User: How does this antibody Fv sit on its target, a lipocalin/cytosolic fatty-acid binding domain-containing protein from Patellogastropoda?

Target: MAALIGKWKKETTDNLGPLMDKMGISDQAKQMISNSNPTVEISQNGDTWNFITTIGDKNRDIKFKLGEEFENNALNGETVKSVITLEGDSMVEKFDWRGKTVTITRKVVDGKLVSTMSTDGVTAVFTLVRNC

Starting design: VH: QVQLQQSGAELARPGASVKLSCKASGYTFTSWSLSWVKQRTGQGLEWIGENFPFWGSEYHNEKFRGKATLTADKSSSTAYVQLSSLTSEDSAVYFCARNSYEADLAYWGQGTLVTVSA VL: DVLMTQTPLSLPVSLGDQASISCRSSQSLLVSSGNNVLEWYLQKPGQSPKLLIYKASNRASGVPDRFSGSGSGTDFTLKISRVEAEDLGVYYCFQFLELPYTFGGGTKLEIK

The two are predicted to dock like this:
């Protein structure tokens, strides 16, 4: 899991449109999300993880402990209750959003952060690179 | 405490416009959507649409296209619905409502009565 | 649009009776997670609607256990095991799976 630690910037996405359709996200919000260029800084202090996400002039600082519920944000910015666990070499996050279960996995593959987001049988893939 | 404080009753003439407000408190305004719901006297509920303050975007029911415009002011934590080209069919109580983790219309404002008369 | 059909439109009862209200959707509200994207609301006279049931069968905080929701897919039922005076008003089902979100037409629970 130390491999996740660092600063990351979105490089590519795959299948994001179909995922957002399945989540019922408005056309205006879909355009904004698709055109966003988020950065993520991941750190750990003891048993507390910290994810700092920056999108344009917006900044979100999320702290959590594995296995404990915490507040996070869905793609449209709405508040959700999440739990993150470790499953093998992947970090797995789950939350319910508008009646649907959303699952996010995070794993470093060949030096890139590969994040999947799945609901209702549809999966999008986000690939992030180190942001030095 | 989540609170949604709506603006006072409106009396308007046909063809005019009115802008109704819903001031939110007790939560982070940009982290939750706000819906608007219409209820004509003695009738059921109609979902007008919702505002997404984080992205500054809206979605509305096609039935209300051109009738209702949803906006929000992040600095004042206030959502708005503007009703244009008023007719007697627009006379109703208008509610704002916020979602929760589990439900879409979990917290409701008190409603604003709009009366359109010649 | 998803059509939400409630029956009956009016349900006269005596206090202490069991009441049963039906809601039928024109499309399935069941998602692959096993949840139904269906809610029940009560609007008492002169008040804003209040959430009773979410995900078809879960009682919202503070809702008495005499209220129960059931059903899946397209057919849903709200039951009140012993009607009390505070339960009188208009009940609405609501779907938010498909845009635009839609309410049922309402069921007025009233004294015989």

Reply: The structures are computed, and every binding change reflects how a predictive model rates the interface, not a measurement. H: and L: mark the antibody's heavy and light chains, target residues have no prefix, and numbering is sequential along each chain.

CDR-H1 hydrogen-bonds to the strand carrying Glu78 and Thr79, while H:Tyr101 in CDR-H3 reaches Glu71. In CDR-H2, H:Trp55 lies against Met32, Ile33 and Ile55. Both chains meet the loop residue Arg98, and the light chain also contacts Asp96, Gly99, Lys100 and Asp120. Each design is compared with the incumbent, the best so far.

User: What does H:Asn99→Pro do?

Reply: It is favored by the calculation and becomes the incumbent. This CDR-H3 position gives up its hydrogen bond to Glu78, while H:Glu58 gains a backbone bond to Ser26. Proline may stiffen the loop usefully, though the contacts do not establish that.

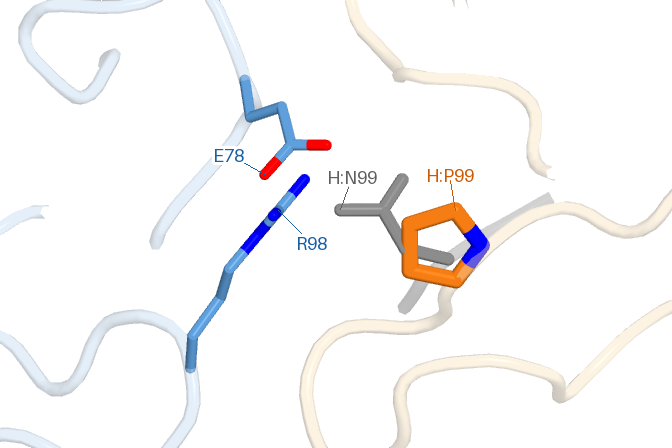
H:Asn99→Pro near Glu78 and Arg98, with the old side chain gray, the new one orange and target residues blue. Throughout, dashed lines are the polar contacts of just the one model drawn; the text follows the consensus of the predictions, so the two can differ.

User: And L:Leu99→Tyr, in CDR-L3?

Reply: The predicted effect is neutral, so leucine stays. Tyrosine keeps the packing against Gly24 and adds a hydrogen bond to its backbone. Lost CDR-H2 contacts with Ser26 and Gln28 may offset that gain.

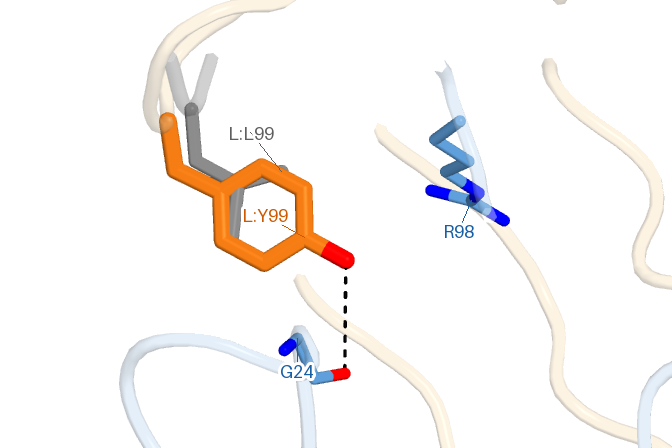
L:Leu99→Tyr beside Gly24 and Arg98.

User: What about H:Ser31→Leu with L:Tyr101→Leu?

Reply: The pair is computed to be strongly unfavorable. H:Leu31 retains the backbone bonds to Thr79 and reaches Arg60, but H:Phe54 loses Arg60 and H:Ser33 loses its backbone bond to Glu78. In CDR-L3, leucine cannot replace tyrosine's hydrogen bond to Arg98. Either substitution could be responsible.

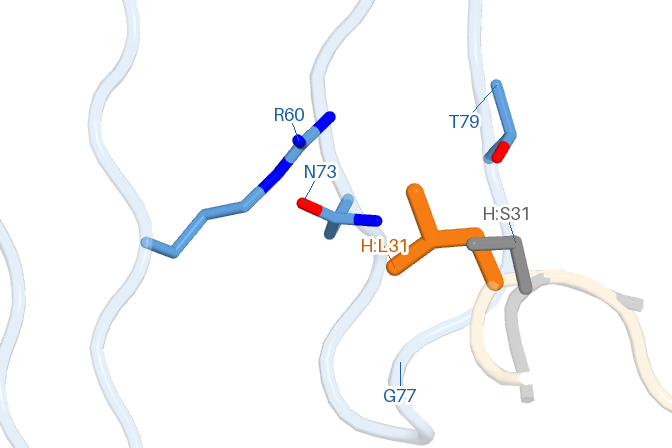
H:Ser31→Leu with Arg60, Gly77 and Thr79.

User: How do H:Tyr59→Phe and L:Ser32→Asn fare?

Reply: The calculation registers little change, and the incumbent stands. Position H:59 goes from packing against Ser26 to grazing it, and L:32, in CDR-L1, loses its hydrogen bond to Asp120. Neither loop contact appears essential.

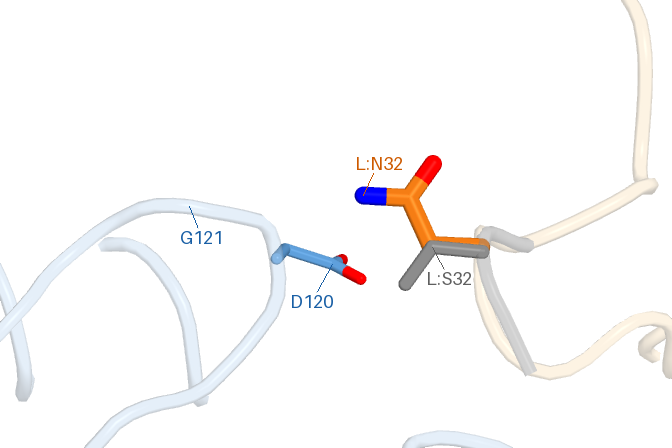
L:Ser32→Asn next to Asp120 and Gly121.

User: Suppose H:Phe54→Leu is combined with H:Tyr101→Phe?

Reply: That design is heavily disfavored by the calculation. Leucine only brushes Lys58, Arg60 and Gly77, where the CDR-H2 ring packed. H:Phe101 still covers Thr79, Val80 and Lys81 but lacks the hydroxyl that bonded to Glu71. Both losses plausibly cost something, in unknown proportion.

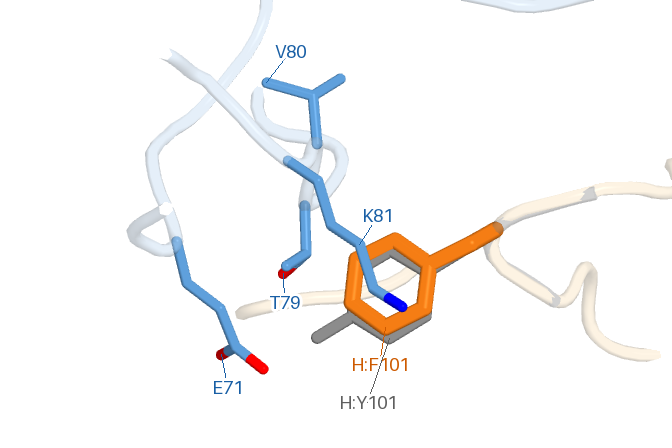
H:Tyr101→Phe among Glu71, Thr79, Val80 and Lys81.

User: What comes of H:Ser31→Gly and H:Ser57→Ala?

Reply: The predicted effect is positive, and the new incumbent carries both. H:Gly31 preserves the bonds to Thr79, which need only backbone. H:Ala57, in CDR-H2, packs against the helical Gln28 and Ala29 just as serine did. The unchanged contacts leave the gain unexplained.

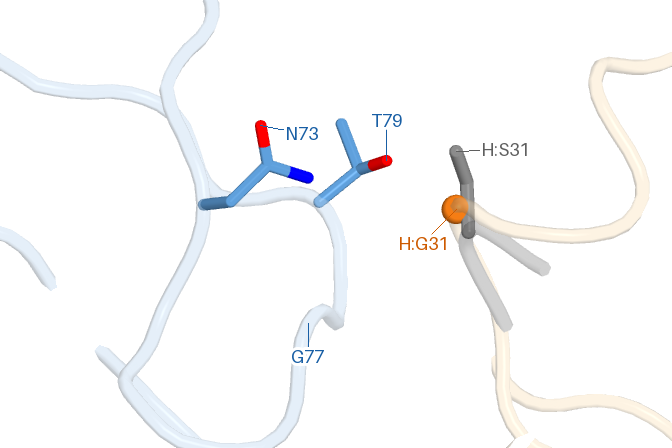
H:Ser31→Gly near Asn73, Gly77 and Thr79.

User: And H:Ser33→Tyr with L:Asn35→Ser?

Reply: Their predicted effect is sharply negative. H:Ser33 hydrogen-bonded to both Glu78 and Arg98, whereas tyrosine merely packs against them, perhaps being too large to place its hydroxyl there. The shorter L:Ser35, in CDR-L1, loses the bond to Gly99's backbone. Both sites thus surrender polar contacts.

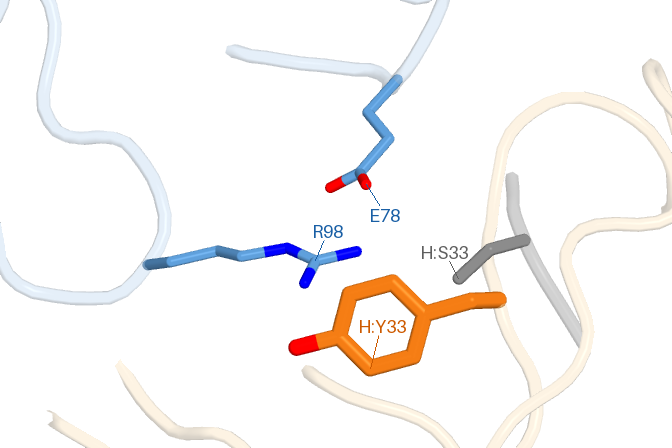
H:Ser33→Tyr with Glu78 and Arg98.

User: How about H:Ala57→Thr plus H:Tyr101→Thr?

Reply: The calculation disfavors it by a wide margin. H:Thr57 keeps alanine's partners, but H:Thr101 retains only Val80 and Lys81, losing Thr79 and the Glu71 bond. Several light-chain contacts also disappear. The shortened reach at H:101 is a likely contributor, though it is not isolated.

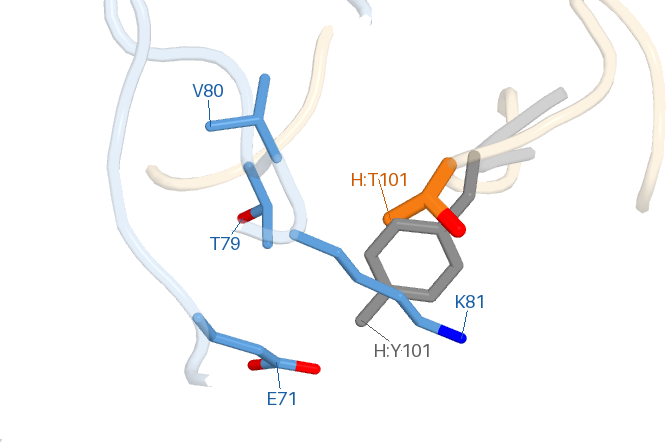
H:Tyr101→Thr facing Glu71, Thr79, Val80 and Lys81.

User: What happens with H:Ser33→Gly and H:Ala57→Phe?

Reply: This design is computed to be unfavorable. Glycine keeps the backbone bond to Glu78 but has no hydroxyl for Glu78 or Arg98. Phenylalanine adds Asn76 to its partners, yet neighboring H:Glu58 loses its backbone bond to Gln28, suggesting that the ring may shift the loop.

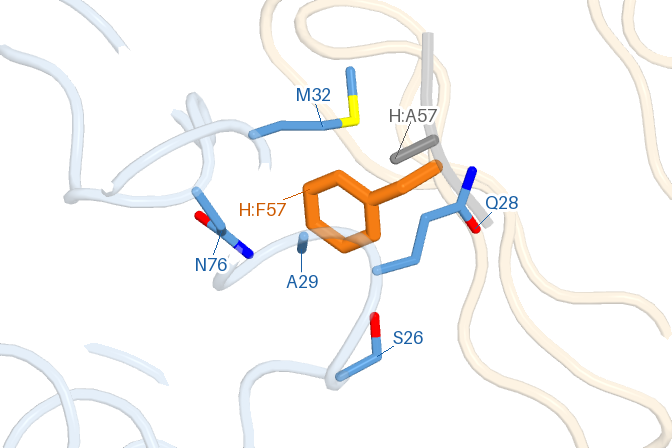
H:Ala57→Phe near Gln28, Ala29 and Asn76.

User: And H:Phe52→Glu together with H:Glu58→Ala?

Reply: These CDR-H2 substitutions are computed to be favorable, and both enter the incumbent. Position H:52 trades packing on Asn76 for hydrogen bonds to Ser26's side chain and backbone. H:Ala58 maintains the backbone bond to Gln28. H:Glu50 also no longer sits close to Glu78, possibly easing repulsion. The credit cannot be divided.

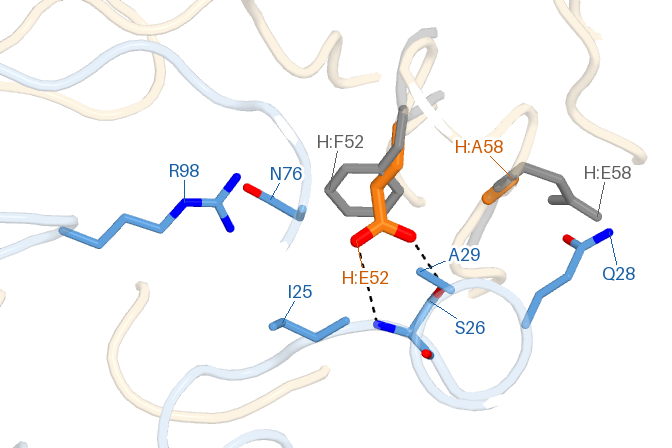
H:Phe52→Glu and H:Glu58→Ala with Ser26, Gln28 and Asn76.

User: What does H:Ala57→Tyr do alone?

Reply: Its predicted effect is negative. Tyrosine keeps Ala29 but exchanges Gln28 for Met32, and H:Glu52 loses its bond to Ser26's side chain. Taken with the phenylalanine design, this suggests that a bulky ring fits poorly against the helix.

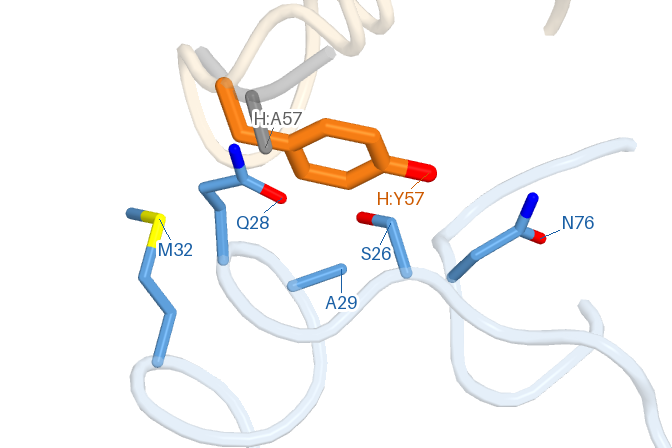
H:Ala57→Tyr alongside Ser26, Gln28, Ala29 and Met32.

User: And L:Tyr101→Lys?

Reply: It is neither favored nor disfavored, so tyrosine remains. A hydrogen bond to Arg98 gives way to a nearby like charge, and the contacts do not explain this tolerance. The bond seems dispensable, which casts some suspicion on H:Leu31 in the earlier double-leucine design.

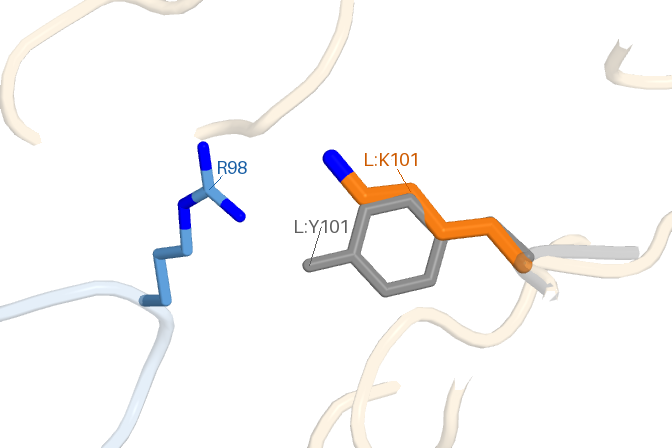
L:Tyr101→Lys beside Arg98.

User: What about H:Tyr101→Lys with L:Leu97→Trp?

Reply: The calculation disfavors this pair. Lysine loses Glu71, Thr79 and Val80, and places its positive charge near Lys81. In CDR-L3, position L:97 goes from skimming Lys100 to a backbone hydrogen bond with it, which does not rescue the design.

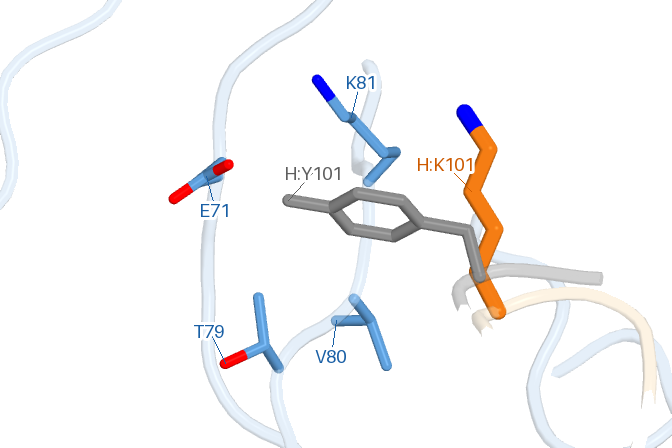
H:Tyr101→Lys with Glu71, Thr79, Val80 and Lys81.

User: How does H:Gly31→Ala compare?

Reply: The predicted effect is negligible, and glycine stays. The backbone bonds to Thr79 persist, so a methyl group appears to fit without adding anything.

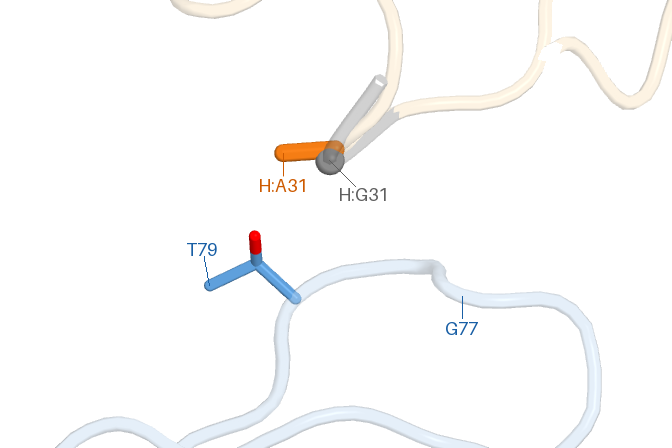
H:Gly31→Ala near Gly77 and Thr79.

User: And H:Glu52→Tyr with H:Asp104→Met?

Reply: They are computed to be roughly neutral, leaving the incumbent in place. Tyrosine replaces the hydrogen bonds to Ser26 with packing on Ser26 and Asn76. Methionine, in CDR-H3, packs against Arg98, which aspartate scarcely reached. New packing may compensate for the lost bonds.

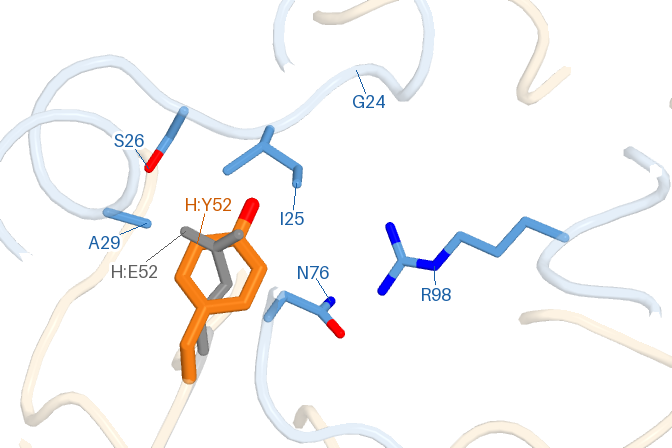
H:Glu52→Tyr near Ser26, Asn76 and Arg98.

User: Which design is best overall?

Reply: The incumbent carrying H:Ser31→Gly, H:Phe52→Glu, H:Ser57→Ala, H:Glu58→Ala and H:Asn99→Pro. The calculation strongly favors it over the start and models its interface with confidence.

Final design: VH: QVQLQQSGAELARPGASVKLSCKASGYTFTGWSLSWVKQRTGQGLEWIGENEPFWGAAYHNEKFRGKATLTADKSSSTAYVQLSSLTSEDSAVYFCARPSYEADLAYWGQGTLVTVSA VL: DVLMTQTPLSLPVSLGDQASISCRSSQSLLVSSGNNVLEWYLQKPGQSPKLLIYKASNRASGVPDRFSGSGSGTDFTLKISRVEAEDLGVYYCFQFLELPYTFGGGTKLEIK

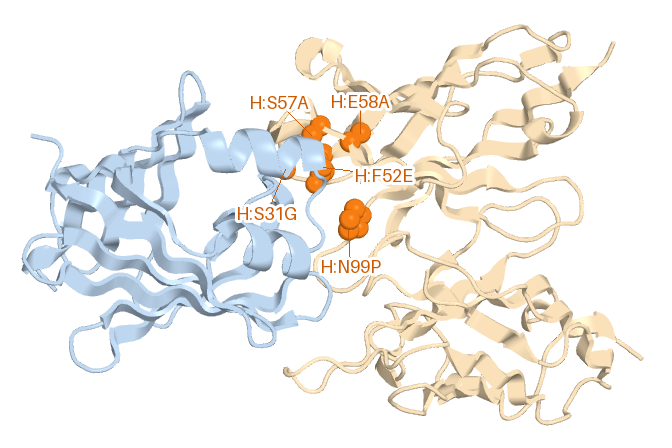
The whole final complex, with the target pale blue, the binder pale orange and side chains that differ from the start as orange spheres.

User: What does this target want from a binder?

Reply: The predictions favor tyrosine at H:101, its ring across Thr79 to Lys81 and its hydroxyl on Glu71, an aromatic ring at H:54, and a small hydrogen-bonding serine at H:33 beside Arg98. Every design replacing these fares worse, although always with a second substitution present. H:Trp55 on the hydrophobic patch and the salt bridges from H:Glu50 to Arg98 and L:Lys55 to Asp96 also carry the modelled interface, but are never varied.

The calculation prefers proline to asparagine at H:99 and suits small residues at H:31 and H:57, with glutamate at H:52 paired with alanine at H:58. It tolerates some change at H:59, L:32 and L:99. The predictions argue against large rings at H:57 and against trading the hydrogen bonds of H:33 or H:101 for packing alone.